# A helical minibinder against nucleoid-associated protein DEG43_13155

The starting design was an 83-residue minibinder that laid two helices against DEG43_13155, a nucleoid-associated protein from Actinomycetota.

Target sequence, possibly a single domain: MNLGSILGAAQDMQAKVVESQQRLAAATVQGQSGGGAVQIDVNGGFQFQRVKIDPSVIDANDPEMLEDLILAALHDCSAQVEAAQSRENPVGGLDLGGLGGLGGLFGG

Starting binder: DEARLIKEREEVKALKRLFQEAREEAIRLAEESPGGSEEAREMKKAIALLSQNIRFLEYQIRLFEREIRRLRRERAARSSSSQ

In silico complex, binder last:
Amino acid sequence: MNLGSILGAAQDMQAKVVESQQRLAAATVQGQSGGGAVQIDVNGGFQFQRVKIDPSVIDANDPEMLEDLILAALHDCSAQVEAAQSRENPVGGLDLGGLGGLGGLFGG
Amino acid sequence: DEARLIKEREEVKALKRLFQEAREEAIRLAEESPGGSEEAREMKKAIALLSQNIRFLEYQIRLFEREIRRLRRERAARSSSSQ
Repeated sequence: MNLGSILGAAQDMQAKVVESQQRLAAATVQGQSGGGAVQIDVNGGFQFQRVKIDPSVIDANDPEMLEDLILAALHDCSAQVEAAQSRENPVGGLDLGGLGGLGGLFGG
Repeated sequence: DEARLIKEREEVKALKRLFQEAREEAIRLAEESPGGSEEAREMKKAIALLSQNIRFLEYQIRLFEREIRRLRRERAARSSSSQ
């Protein structure tokens, strides 16, 4: 084990994490419910940006329908954000070939 | 897809183990150095960097595990709907 090489990899990973966080902040995903009647825009860092509600689902006599649609859209937001985050892997961009036994695992 | 997530999860786990071993070595080197020495200060910086990276890798592993479970549930739901 070469501590200096491993610390270099750790520093490289830190830089890749910053880059990944910047891409996630710039990436917008959308949660939906009711066939698109409620749409919520959120970025890859869970920063909510916009809510759009089709007026056809706004009924003062049945507020629970809209409440259910909003909650469903928020759950969909969470799934979309986590899927986007899972596609970012800062480790995959690291040059680990100098670390011996890991080189074969990461392909290179 | 699920195969990619599993592969990447295992790569992240392997890197986490490597950083944990390196942190243990940095701790030993800091303990062997005179208090306040430049080597002790450099090892403390290394420990902090490795600790921060290890926490990030732990988060990434949990994220992959949640996404893998979600994909498996979606696949199971589609199979049930086809019947």

On binder helix 1, V12 and L15 met target V91, while L18, F19 and A22 gathered around target I6. Helix 2 ran past target L3, L7, A10 and M13, then on to the stretch from E82 to N89, where binder R66 formed a salt bridge with target E82.

All structures and binding changes described here were computed, not measured. Each variant was built from and compared with the template, the best design up to that point, which was replaced only when predicted binding improved.

## Along helix 1

The first mutation, E21I, replaced a binder glutamate that lay against target M1. The prediction was that it probably left the binder holding on just as tightly. The isoleucine found no lasting partner, suggesting that the M1 contact mattered little.

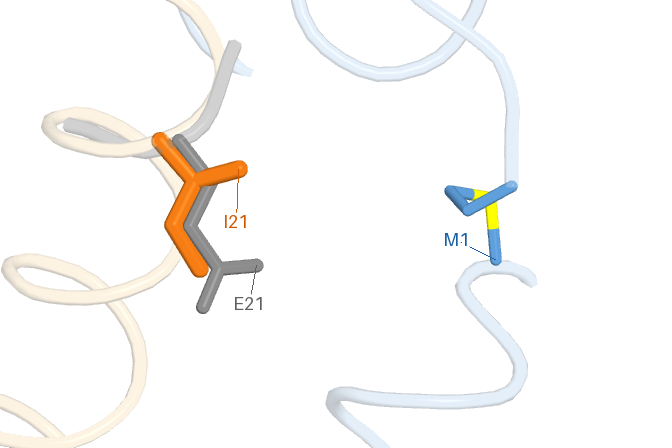
E21I beside target M1, with the old side chain in gray, the new one in orange and the target in blue. Throughout, dashed lines are the polar contacts of just the one model drawn; the text follows the consensus of the predictions, so the two can differ.

R4Q removed an arginine that only grazed target S86. Its computed effect on binding was neutral. The glutamine made no consistent contact, so the charge seemed dispensable in this template.

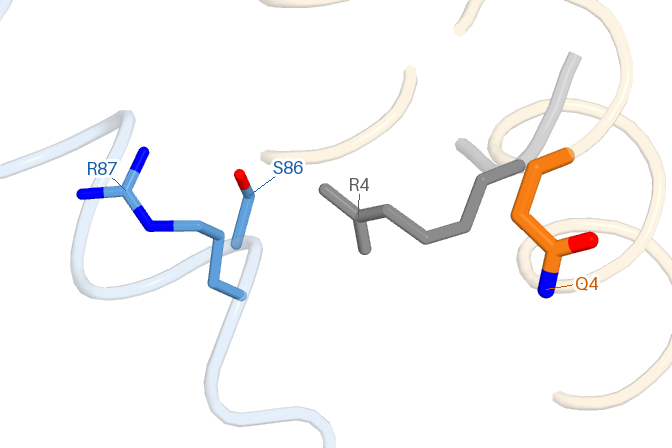
R4Q with target S86 and R87.

L15V shortened a leucine that rested on target V91. Predicted binding went up, and this variant became the template. The valine kept V91 and also reached target F106. Elsewhere, binder R4 gained a hydrogen bond to the backbone of target S86, binder E11 gained one to target N89, and binder V12 met target P90. A smaller hydrophobic side chain may have let the helix settle closer.

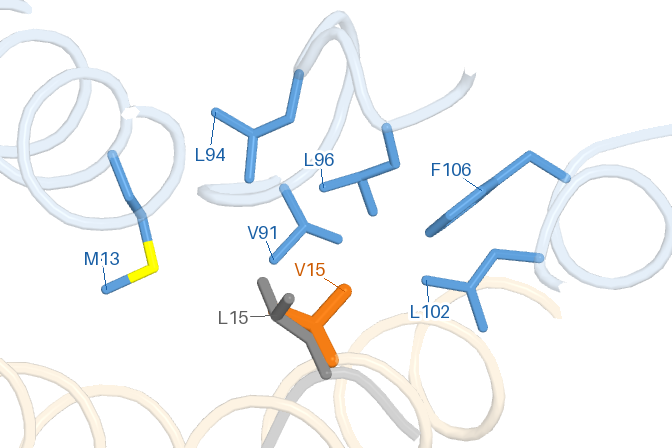
L15V among target M13, V91, L94, L96, L102 and F106.

A14M lengthened an alanine that brushed target L105. This variant was no different from the template in modelled binding. The methionine reached target F106, but extra contact at this edge apparently added little.

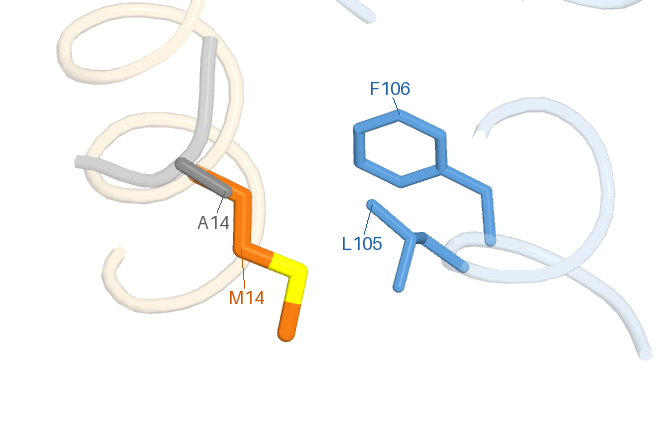
A14M with target L105 and F106.

E11F and F19V came together. Binder E11 had hydrogen-bonded to target N89 and touched F106, while binder F19 had covered target I6, A9 and A10. The pair was predicted to leave the binder less tightly bound. The new phenylalanine met target G92, L94 and L96, and the valine touched only target M13. Losing either the hydrogen bond or the ring at position 19 could have been responsible.

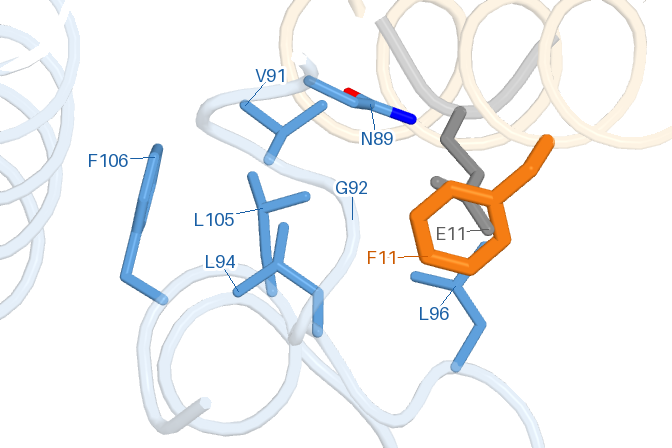
E11F with target residues including N89, G92, L94, L96 and F106.

## Helix 2 and the target helices

L63K put a lysine where leucine had nestled against target E82, Q85 and S86. The predicted effect was strongly detrimental. Despite the nearby acidic E82, the lysine made no stable contact, and the hydrogen bonds from binder R4 and E11 disappeared. The site probably suited a nonpolar group lying against the carbon atoms of these polar residues.

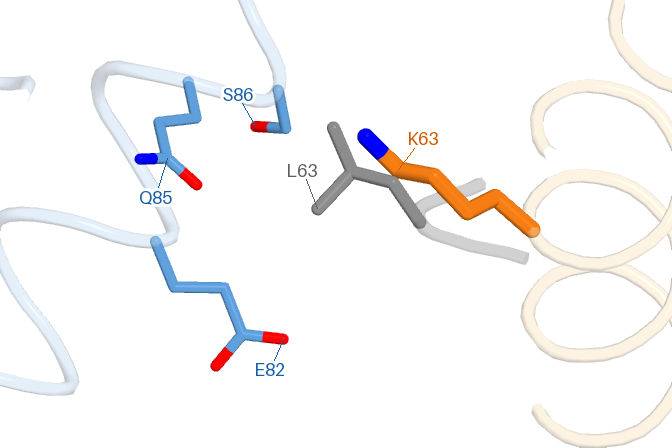
L63K with target E82, Q85 and S86.

L50Y exchanged a leucine that leaned on target L7 for a tyrosine. Computed binding went down sharply. The ring met target A10 instead, the binder shifted, and binder F19 lost target I6. Tyrosine was probably too bulky for the original fit.

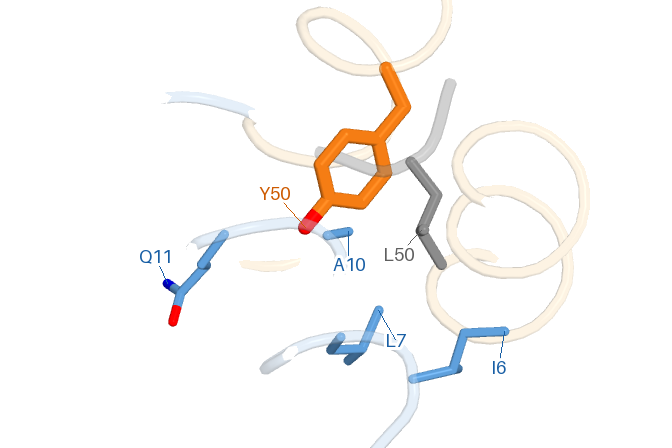
L50Y among target I6, L7, A10 and Q11.

L49F and L57N altered two leucines, the first touching target A10 and Q14, the second target M13. This variant was predicted to be a far weaker binder than the template. It could not be placed reliably on the target, so its contacts were unknown. Crowding by the ring and a polar amide beside methionine were both plausible causes.

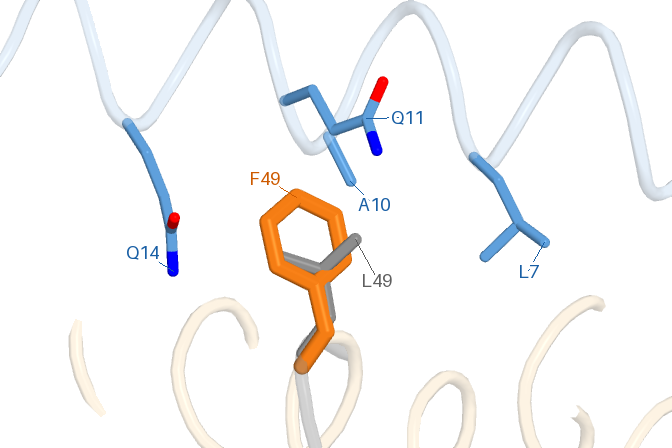
L49F, overlaid on the template's pose, with target L7, A10, Q11 and Q14.

## Around the target's N-terminal helix

L18W was paired with L49N. Binder L18 had contacted target I6 and L102, and binder L49 target A10 and Q14. In the prediction, the pair left the binder much less tightly bound. The tryptophan met target M1, A9 and L96, the asparagine scarcely reached target A10, and binder F19 lost target I6 and A10. Either mutation may have disturbed the hydrophobic fit along this helix.

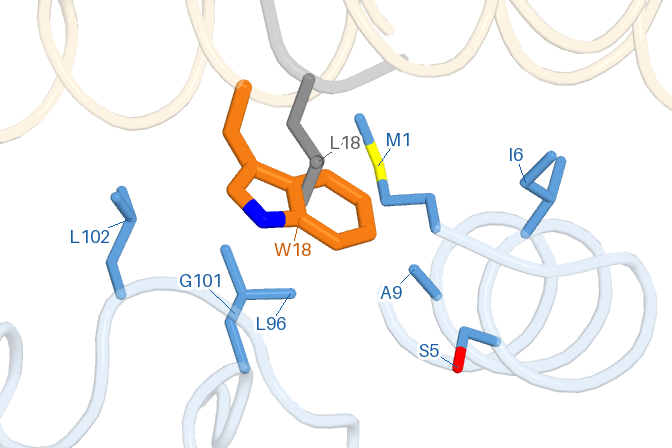
L18W with target residues including M1, I6, A9, L96 and L102.

A46V and L50G changed two residues that both sat against target L7. Their effect on modelled binding was severely detrimental. The valine touched target I6 and L7, the glycine had no regular partner, and binder F19 and A22 lost target I6. Glycine removes packing and tends to destabilize helices, although the larger valine may also have contributed.

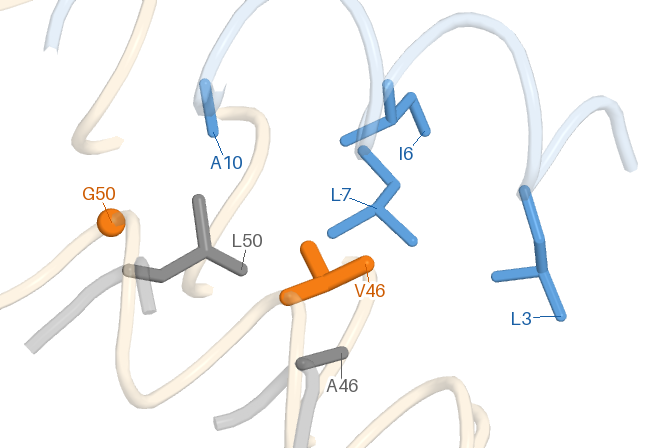
A46V and L50G with target L3, I6, L7 and A10.

A46L accompanied N53Y. Binder A46 had touched target L7, while binder N53 had lain against target A10 and M13, hydrogen-bonding to the A10 backbone and to Q14. Predicted binding fell steeply. The leucine moved to target I6, and the tyrosine kept the asparagine's partners but lost the backbone bond. The helices probably lay too close here for so much bulk, though neither mutation was tested alone.

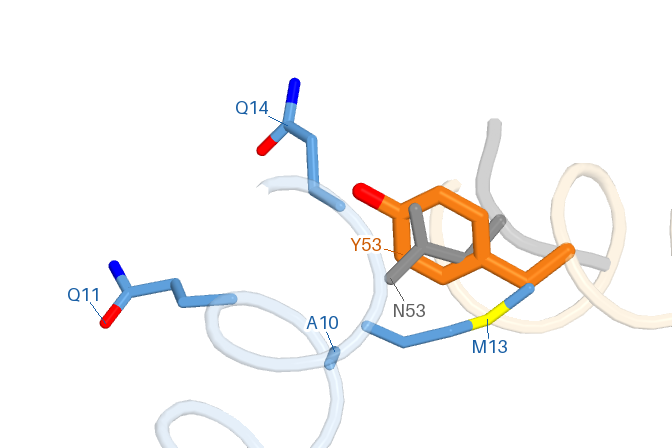
N53Y with target A10, Q11, M13 and Q14.

## The patches at target I6 and S86

F19Y added a hydroxyl to the ring over target I6, A9 and A10, while E67K reversed a charge beside target A83 and S86. The variant was computed to be a much weaker binder than the template. The tyrosine traded target A9 for M13 and hydrogen-bonded to the A10 backbone, and the lysine bonded to target S86. Binder R4 and E11 lost their hydrogen bonds. Burying a hydroxyl may have been costly, but the charge reversal could not be excluded.

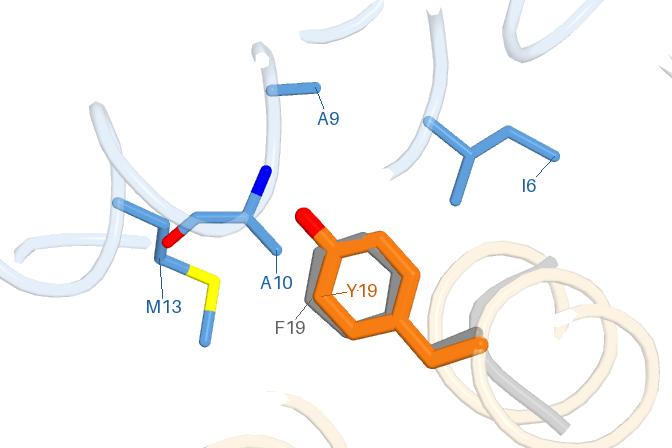
F19Y with target I6, A9, A10 and M13.

F19L removed that same ring, and E21M replaced the glutamate touching target M1. Together they were expected to leave the binder holding less tightly. The binder shifted, with the leucine on target M13 and the methionine on target F106. Leucine presumably could not cover the patch that the flat ring had spanned.

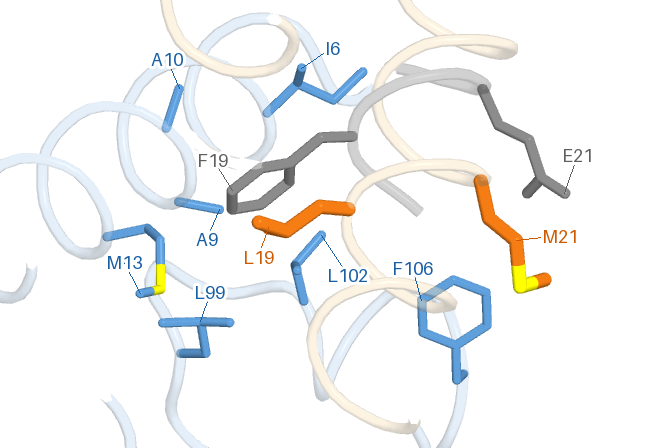
F19L and E21M with target residues including I6, A9, A10, M13 and F106.

L29E changed a leucine that skimmed target L3, and E67M the glutamate against target A83 and S86. Their predicted effect was neutral. Position 29 stayed marginal, while the methionine kept the old contacts and added target E82. Binder R4 and E11 lost their hydrogen bonds here too, so that loss alone was unlikely to explain the earlier declines.

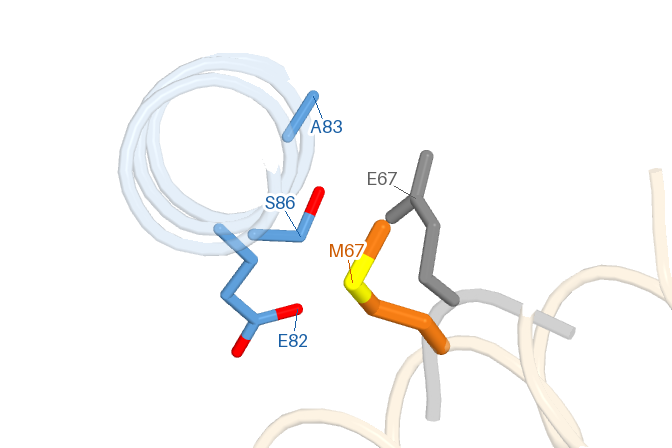
E67M with target E82, A83 and S86.

F19I, made alone, replaced the ring over target I6, A9 and A10 with a branched side chain. Modelled binding went down markedly. The isoleucine left that patch and only grazed target L96, and binder A22 lost target I6. The position seemed to depend on phenylalanine's shape as well as its hydrophobicity.

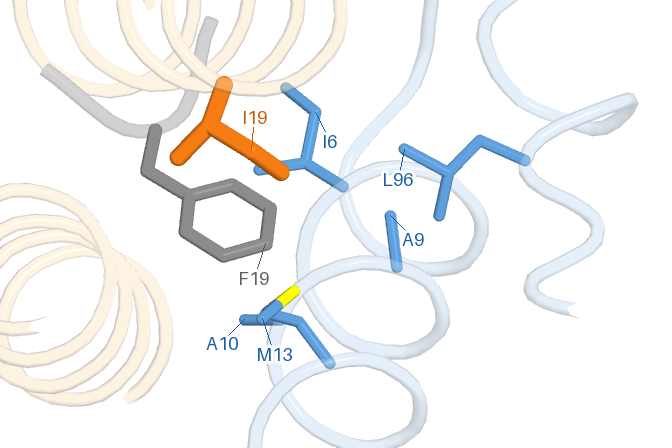
F19I with target I6, A9, A10, M13 and L96.

## From target E82 to V91

V12N and F64Y introduced polar groups where binder V12 had touched target P90 and V91, and binder F64 target S86. This variant was predicted to be a stronger binder than the template, and replaced it. Both new side chains hydrogen-bonded to target N89, and the asparagine retained target V91. Satisfying the amide of N89, a loop residue, probably helped, although neither mutation could be credited separately.

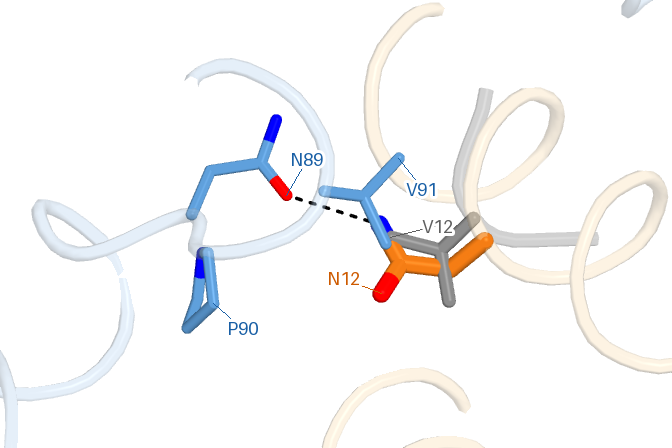
V12N with target N89, P90 and V91.

E21M changed a glutamate that by now had no regular partner, and L63V shortened the leucine on target E82, Q85 and S86. According to the prediction, they probably left the binder bound just as tightly, so the template stayed. The methionine reached target M1, and the valine kept target Q85 and S86. Unlike lysine, valine seemed to preserve enough nonpolar packing.

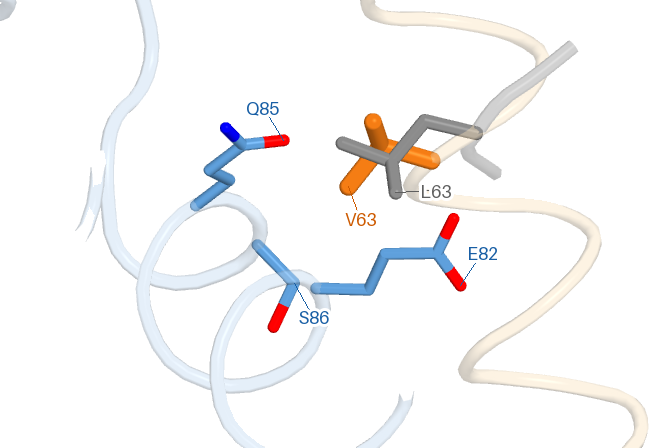
L63V with target E82, Q85 and S86.

## The interface as a whole

The best design carried V12N, L15V and F64Y. Its interface was confidently modelled, and its predicted binding was far better than that of the starting design.

Final binder: DEARLIKEREENKAVKRLFQEAREEAIRLAEESPGGSEEAREMKKAIALLSQNIRFLEYQIRLYEREIRRLRRERAARSSSSQ

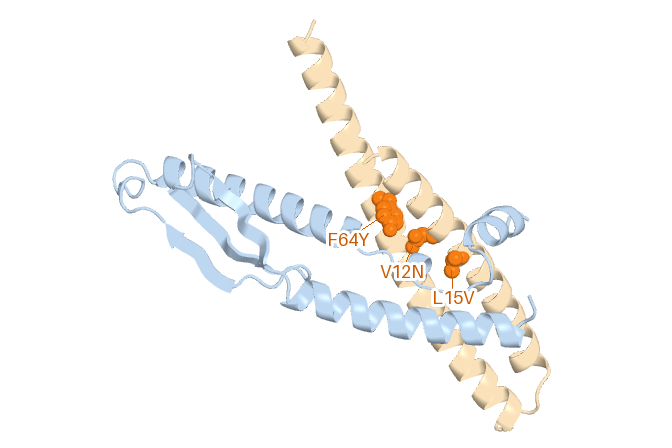
The final complex, with the target in pale blue, the binder in pale orange and the V12N, L15V and F64Y side chains as orange spheres.

The predictions favored a closely fitted, mostly hydrophobic face against the target's N-terminal helix. The clearest preferences were for phenylalanine at binder position 19, over target I6, A9 and A10, and leucine at 50, against target L7. Paired mutations also argued, less directly, for keeping binder L18, L49 and L57, the small A46, and N53 with its hydrogen bond to the target backbone.

From target E82 to V91, they favored a compact valine at binder position 15, an aliphatic residue at 63, and hydrogen-bonding partners for target N89, supplied together by asparagine at 12 and tyrosine at 64. Added hydrophobicity at binder positions 14, 21 and 67 brought no predicted gain. The changes they disfavored were lysine at 63, every replacement tried for binder F19, and combinations that crowded or hollowed out the face against target L7 and A10.